Reshaping a nanobody against an S24 family peptidase

The surface this nanobody covers on the S24 family peptidase from Sulfuriflexus is made of strands and neighbouring loops. It offers a hydrophobic patch, an exposed tyrosine and a cluster of positively charged side chains. All structures here are computed, and each change in binding is a prediction model's assessment of the interface, not a measurement.

The target, possibly one domain of the full protein: MSGGCTSDVTEPFALQALGDSMEPEFEDGAIIIVDQAAPCGNGSYVVLDYQGETHFRQYVEEDGKKYMRPLNTAYETVELAEPFSVRGVVIQKYFKRKRTHYDWTTKEIAVARVTS

The starting nanobody: QVQLVESGGGLVQAGGSLRLSCAASGYTDSLGDMGWYRQAPGKERELVAGIFSDDDETYYADSVKGRFTISRDNAKNTVYLQMNSLKPEDTAVYYCAADDKEDPDNVYWGQGTQVTVSS

The two are predicted to dock like this:
């Protein structure tokens, strides 16, 4: 998968995060906005398909190996040793009228409260 | 409080279109973000689309992106779901939901409207 200079015209899509595997950052029931065109970098939050299942995890690269890491430490990190497919990178979270923005090109996370 | 009433559901052939409406009544000044969910028989309720109250930005589930459009008419306190290129997989009860600007834990749900897409 190469993140190229060419932008993808595919619009982001939304999913509802269920369960606690990505807590505390992603609460059960949070809505995540997933950008299929954004580059997948080390530390980014991704939705990916691996061995017939879809996962919402942190993407990690260490020592030439790739992993999917849950943020909740009660869950195990899994090496992506077989082929996998990234559906997209999480660029926004919405939970209880709060919108959090994730900019993986700068590795910045910005939190915005809905003020209206 | 707020009451949400969906309308516009029905039977339609695959490839057809429907427009759902969700009219809000009651204490609508506190009405926040709104969205559509659906539940097919034997399935969990799933997100379809949403629209934010402060800037009208929209978001869509992957399965409906490019086919469905959510919009809002603030003068009528009504949100719409335009459903184009319908597929049998879109068959479900569609629910309107809204939260409260002052109490975001308080989510209002409509009664649902049935959409059936025949092949």
């Amino acid at each position: 998968m190469s993140g190229g200079c060419t932008s993808d015209v595919t619009e982001p899509f939304a999913l509802q995060a269920l369960g606690d595997s990505m807590e505390p950052e992603f609460e059960d029931g949070a809505i995540i906005i997933v950008d299929q065109a954004a580059p997948c970098g080390n530390g980014s939050y991704v939705v990916l398909d691996y061995q017939g299942e879809t996962h919402f995890r942190q993407y990690v690269e260490e020592d030439g190996k790739k992993y999917m890491r849950p943020l909740n430490t009660a869950y195990e990190t899994v090496e992506l040793a077989e082929p996998f497919s990234v559906r997209g990178v999480v660029i926004q979270k919405y939970f209880k009228r709060k919108r959090t923005h994730y900019d993986w090109t700068t590795k910045e996370i910005a939190v915005a409260r809905v003020t209206s | 409080q707020v009451q949400l009433v969906e309308s516009g559901g029905g039977l339609v052939q695959a490839g057809g279109s429907l427009r759902l409406s969700c009219a809000a009544s009651g204490y609508t000044d506190s009405l926040g973000d709104m969205g559509w969910y659906r539940q097919a028989p034997g399935k969990e309720r799933e997100l379809v689309a949403g629209i934010f109250s402060d800037d009208d930005e929209t978001y869509y589930a992957d399965s409906v992106k490019g086919r469905f459009t959510i919009s809002r008419d603030n003068a009528k306190n009504t949100v719409y779901l335009q459903m184009n290129s319908l597929k049998p997989e879109d068959t479900a009860v569609y629910y309107c939901a809204a939260d409260d600007k002052e109490d975001p834990d308080n989510v209002y749900w409509g009664q649902g409207t049935q959409v059936t897409v025949s092949s």

Residues are numbered sequentially along each chain, without an antibody numbering scheme. At the outset, the binder's L47 and Y59 cover the target's A14 and I31, while its acidic residues meet the target's K96, R97 and R99. Each variant is compared with the parent sequence, meaning the best design so far.

D33R/S53L makes the modelled interaction weaker. The binder's D33, in CDR1, lies against the target's Y94, hydrogen bonds to it and forms a salt bridge with R97. Arginine does none of this and only grazes the target's I31, while L53 in CDR2 finds no lasting contact. The binder's D99 also loses its salt bridge to R97. A positive charge beside this basic cluster is a plausible cause, though the two edits are not separated.

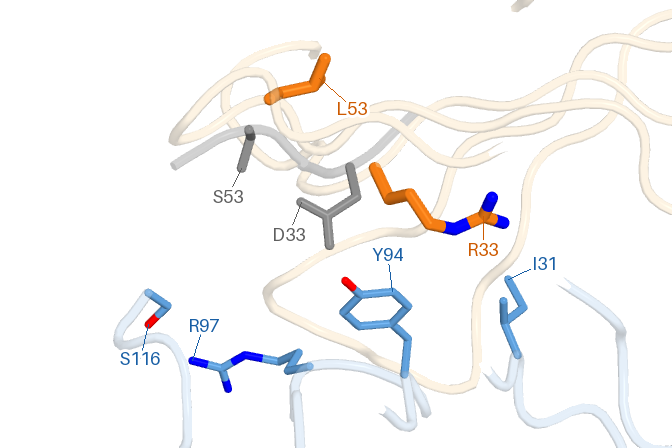
D33R/S53L near the target's I31, Y94 and R97, with old side chains in gray, new ones in orange and target residues in blue. These views use one predicted model apiece and draw its polar contacts as dashes; a bond that most other predictions lack is treated as absent in the text.

With E57Q, the modelled interface is essentially unchanged. In CDR2, the glutamate's salt bridge to the target's R99 gives way to glutamine hydrogen bonds with both Q92 and R99. The exchange appears to be an even one, and the parent sequence stays.

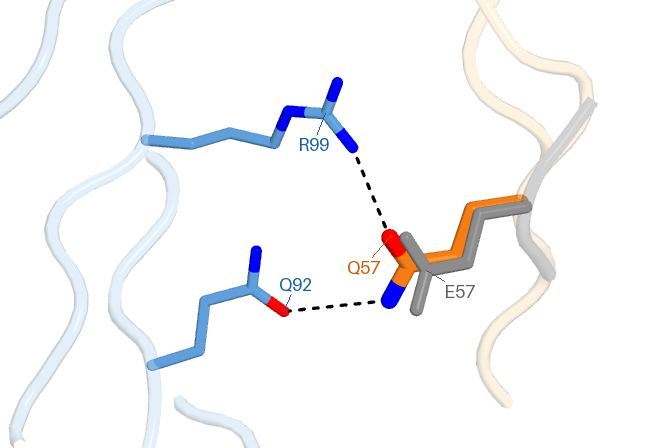
E57Q beside the target's Q92 and R99.

Y59D causes the modelled interface to deteriorate sharply. The CDR2 tyrosine rests on the target's A14, I31 and I33, and without it the model cannot place the binder reliably. A short, charged aspartate is probably a poor cover for this hydrophobic patch.

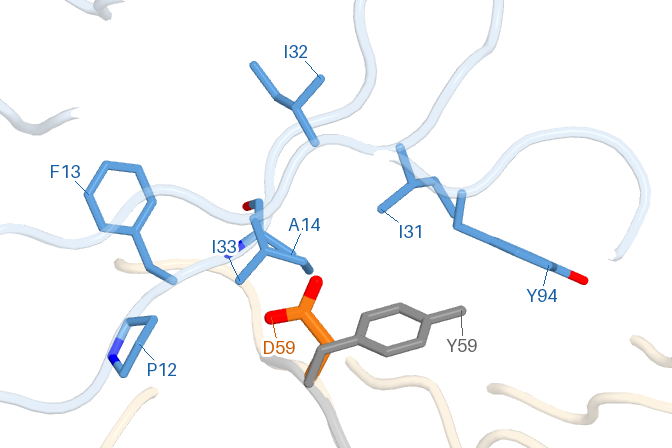
Y59D overlaid on the parent's pose, near the target's A14, I31 and I33.

G32A/E57Q strengthens the modelled interaction. The binder's Q57 hydrogen bonds to the target's R99 in place of the salt bridge, and A32 in CDR1 only brushes R97, as the glycine did. Since E57Q alone was neutral, the gain seems to need the alanine, by itself or in combination. The contacts do not explain it, although alanine may make the loop less flexible. Both edits enter the parent sequence.

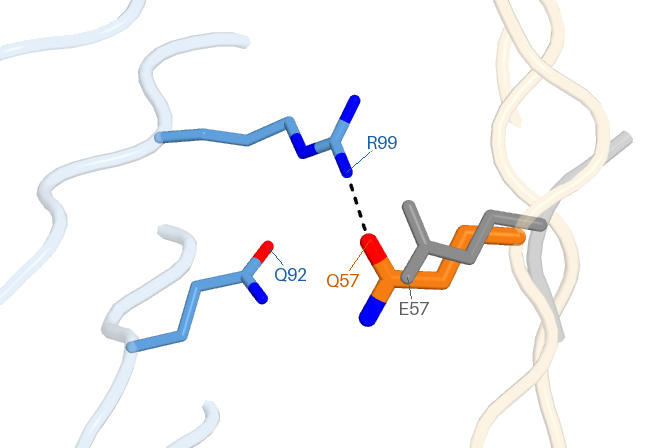
The E57Q edit of this pair, with the target's Q92 and R99.

P104Q leaves the modelled interaction about where it was. Proline and glutamine both lean on the target's K96 from this CDR3 position, so little changes, and the edit is not kept.

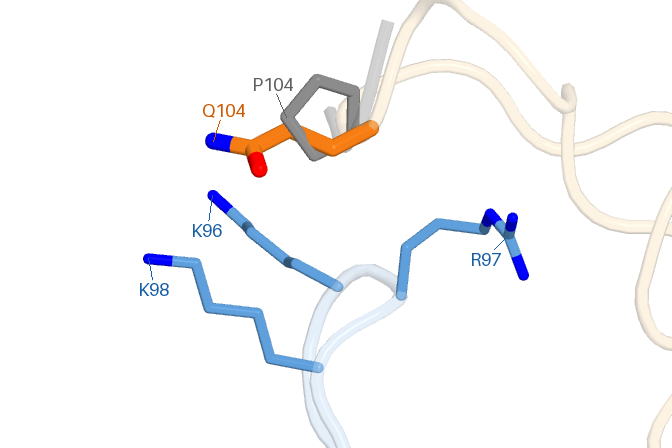
P104Q next to the target's K96, R97 and K98.

Under D55Y/D99S, the modelled interaction becomes much weaker. In the parent, the binder's D55 in CDR2 forms a salt bridge with the target's R99, and its D99 in CDR3 hydrogen bonds to Y94 and touches R97. The variant has no dependable binding pose. Removing two negative charges opposite a basic surface may be the reason, but either edit could be responsible.

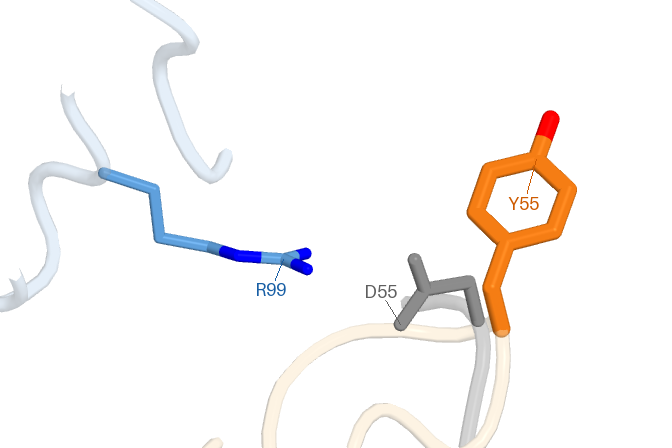
D55Y superimposed on the parent's pose beside the target's R99.

P104Y makes no real difference to the modelled interface. The larger ring reaches the target's R97 as well as K96, and the binder's F52 and D99 pick up packing against the target's I33 and Y94, respectively. Extra contacts do not necessarily help, and proline stays.

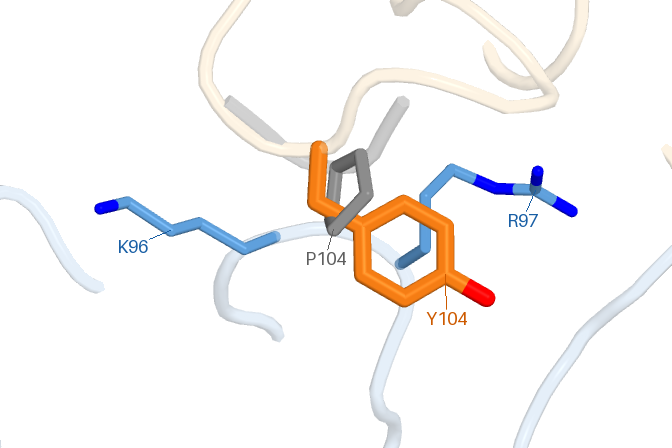
P104Y with the target's K96 and R97.

The modelled interface deteriorates badly with D33L/F52V. The binder's L33 still touches the target's Y94 but cannot make aspartate's hydrogen bond or its salt bridge to R97. In CDR2, F52 spans the target's Y94 and R99, whereas the smaller valine reaches only Y94. New contacts form around R99, but the binder's D54 loses its salt bridge there and its D99 loses the hydrogen bond to Y94. The pair seems to unsettle the middle of the interface, with neither edit tested alone.

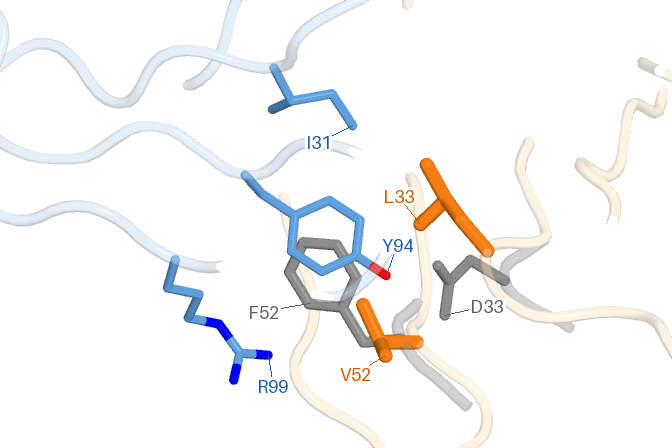
D33L/F52V near the target's I31, Y94 and R99, with the old binder laid onto the new pose.

D33G/P104E weakens the modelled interaction. With no side chain, the binder's G33 gives up the contacts with the target's Y94 and R97. Its E104 lies against K96 as proline did, without forming a salt bridge. Earlier edits at 104 were tolerated, so the gap at 33 is the likelier cause, though this variant cannot settle that.

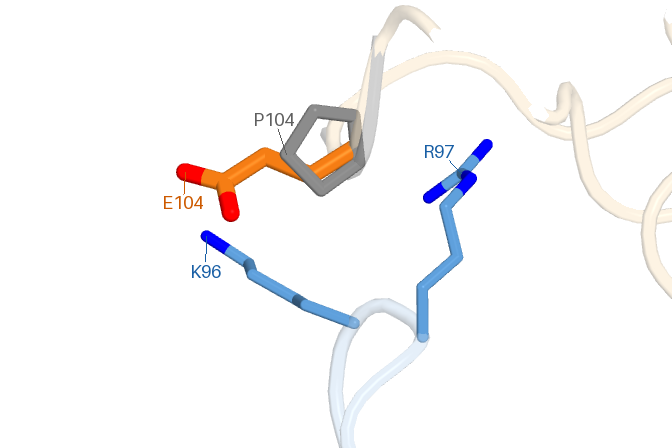
The P104E edit of this pair, beside the target's K96 and R97.

With D33P, the modelled interface improves. Proline gives up the hydrogen bond and salt bridge but stays packed against the target's Y94. Elsewhere in CDR1, D29 now forms a salt bridge with the target's R97 and L31 settles against that arginine, while the framework's L47 reaches the target's L15. The binder's D99 and P104 lose packing on R97 and K96, respectively. Proline's rigid ring may hold CDR1 in a useful shape, which the arginine, leucine and glycine variants would not be expected to do. D33P joins the parent sequence.

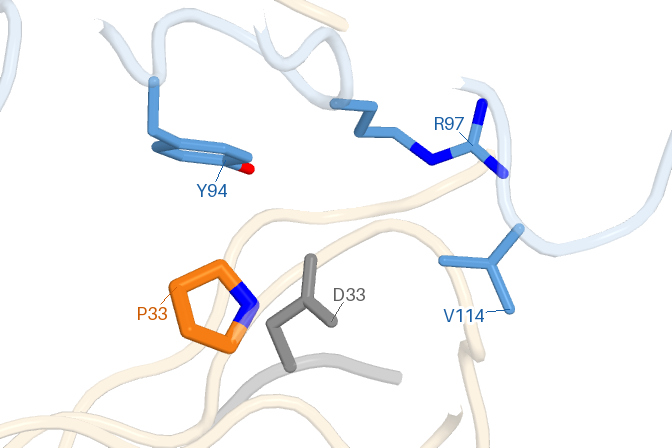
D33P with the target's Y94, R97 and V114.

Q57T gives a weaker modelled interaction. The binder's glutamine hydrogen bonds to both Q92 and R99 of the target in the current parent, whereas threonine hardly meets R99. It is polar, but probably too short for the job.

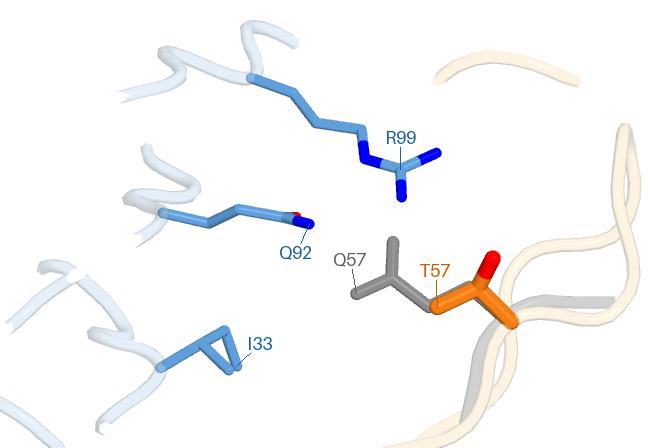
Q57T near the target's I33, Q92 and R99.

Q57E, which restores the starting residue, makes the modelled interaction far weaker. The salt bridge to the target's R99 returns, but the hydrogen bond to Q92 goes, and the binder's D29 and L31 both leave R97. The same two residues were interchangeable at 57 in the starting design, so the preference apparently depends on the edited CDR1. The contacts do not reveal how the two loops are coupled.

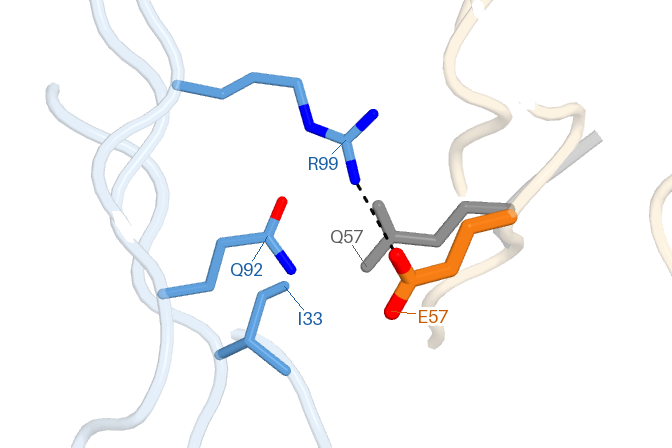
Q57E near the target's I33, Q92 and R99.

L31W/Y59V brings a large deterioration in the modelled interface. The binder's L31 rests on the target's R97, but tryptophan makes no stable contact. Valine at 59 keeps the target's A14 and I33 while losing I31. The binder's D29 salt bridge to R97 and its L47 contact with L15 also disappear. This pair alone cannot show which edit does the damage.

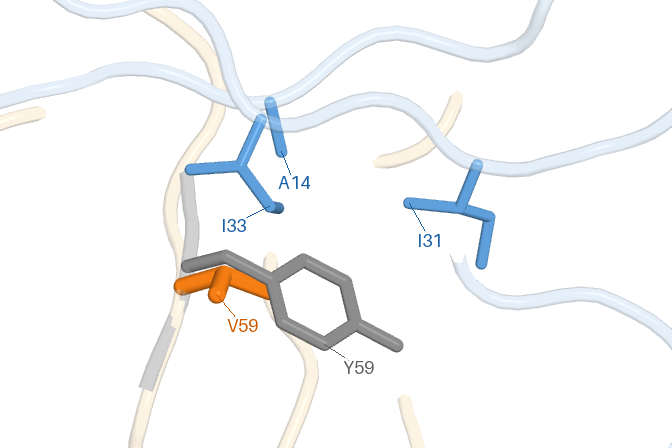
The Y59V edit of this pair, over the target's A14, I31 and I33.

Y59V by itself also leaves the modelled interaction much weaker. Valine again misses the target's I31, and the binder's D29, L31 and L47 lose the contacts they gained with D33P. This edit is enough to account for the previous result, leaving the effect of L31W unknown. Taken with Y59D, it suggests that the patch needs the breadth of a ring as well as hydrophobic character.

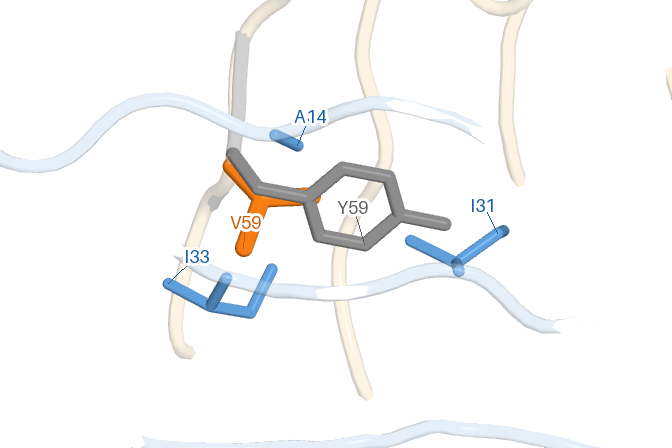
Y59V alone, over the target's A14, I31 and I33.

For A32R/D105M, the modelled interface deteriorates severely. The binder's A32 sits just within reach of the target's Y94 and R97, and its D105 in CDR3 forms a salt bridge with K96. No convincing pose emerges for the variant. A bulky positive residue near R97 and the loss of K96's acidic partner could each contribute.

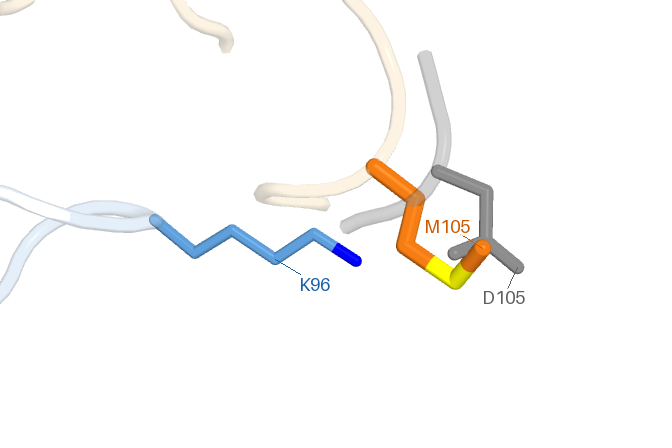
D105M placed on the parent's pose beside the target's K96.

L31D/D54S weakens the modelled interaction greatly. It replaces the binder's leucine against the target's R97 and removes a CDR2 salt bridge to R99, and the model no longer settles on a trustworthy pose. An aspartate near R97 might seem attractive, but it may not substitute for leucine's packing. The lost salt bridge could equally be the cause.

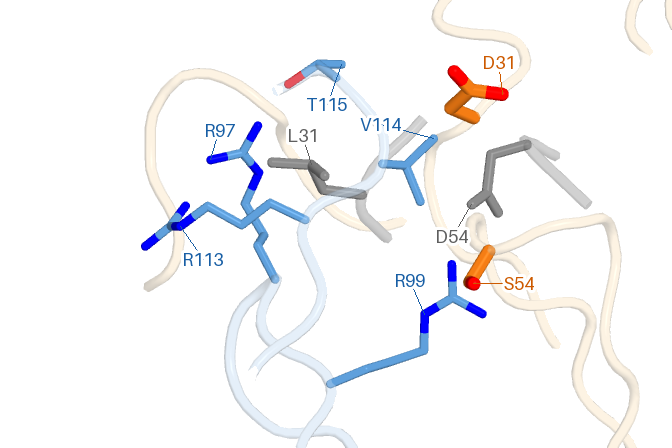
L31D/D54S overlaid on the parent's pose, with the target's R97, R99 and T115.

The best design overall carries G32A/D33P/E57Q. Its modelled interaction is far stronger than the starting nanobody's, and its interface is predicted with confidence.

The final sequence: QVQLVESGGGLVQAGGSLRLSCAASGYTDSLAPMGWYRQAPGKERELVAGIFSDDDQTYYADSVKGRFTISRDNAKNTVYLQMNSLKPEDTAVYYCAADDKEDPDNVYWGQGTQVTVSS

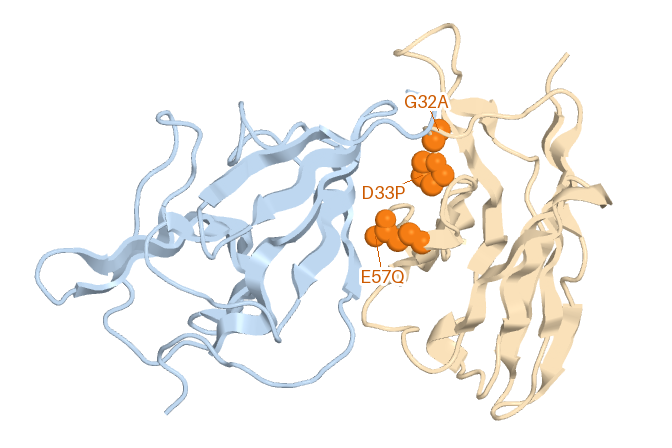
The final complex, with the target in pale blue, the binder in pale orange and side chains that differ from the start as orange spheres.

For this target, the predictions favor a broad aromatic side chain at binder position 59 over the target's A14, I31 and I33, flanked by L47 and a backbone hydrogen bond from Y60 to A14. Around the target's Y94, they favor the binder's P33, F52 and D99, with a small alanine at 32. The basic cluster is best met with a mix of charge and packing: the binder's D29 and L31 at the target's R97, D54 and D55 at R99, and D105 at K96. Support for most of these positions comes from contacts and paired edits, so it is less direct than for 33, 57 and 59. With the edited CDR1, position 57 prefers a long, neutral glutamine that reaches both Q92 and R99 of the target, while 104 accepted glutamine or tyrosine without benefit. The predictions argue against shrinking Y59, putting threonine or glutamate at 57 in the final design, adding arginine at 32 or 33, or removing the acids that face the target's K96 and R99.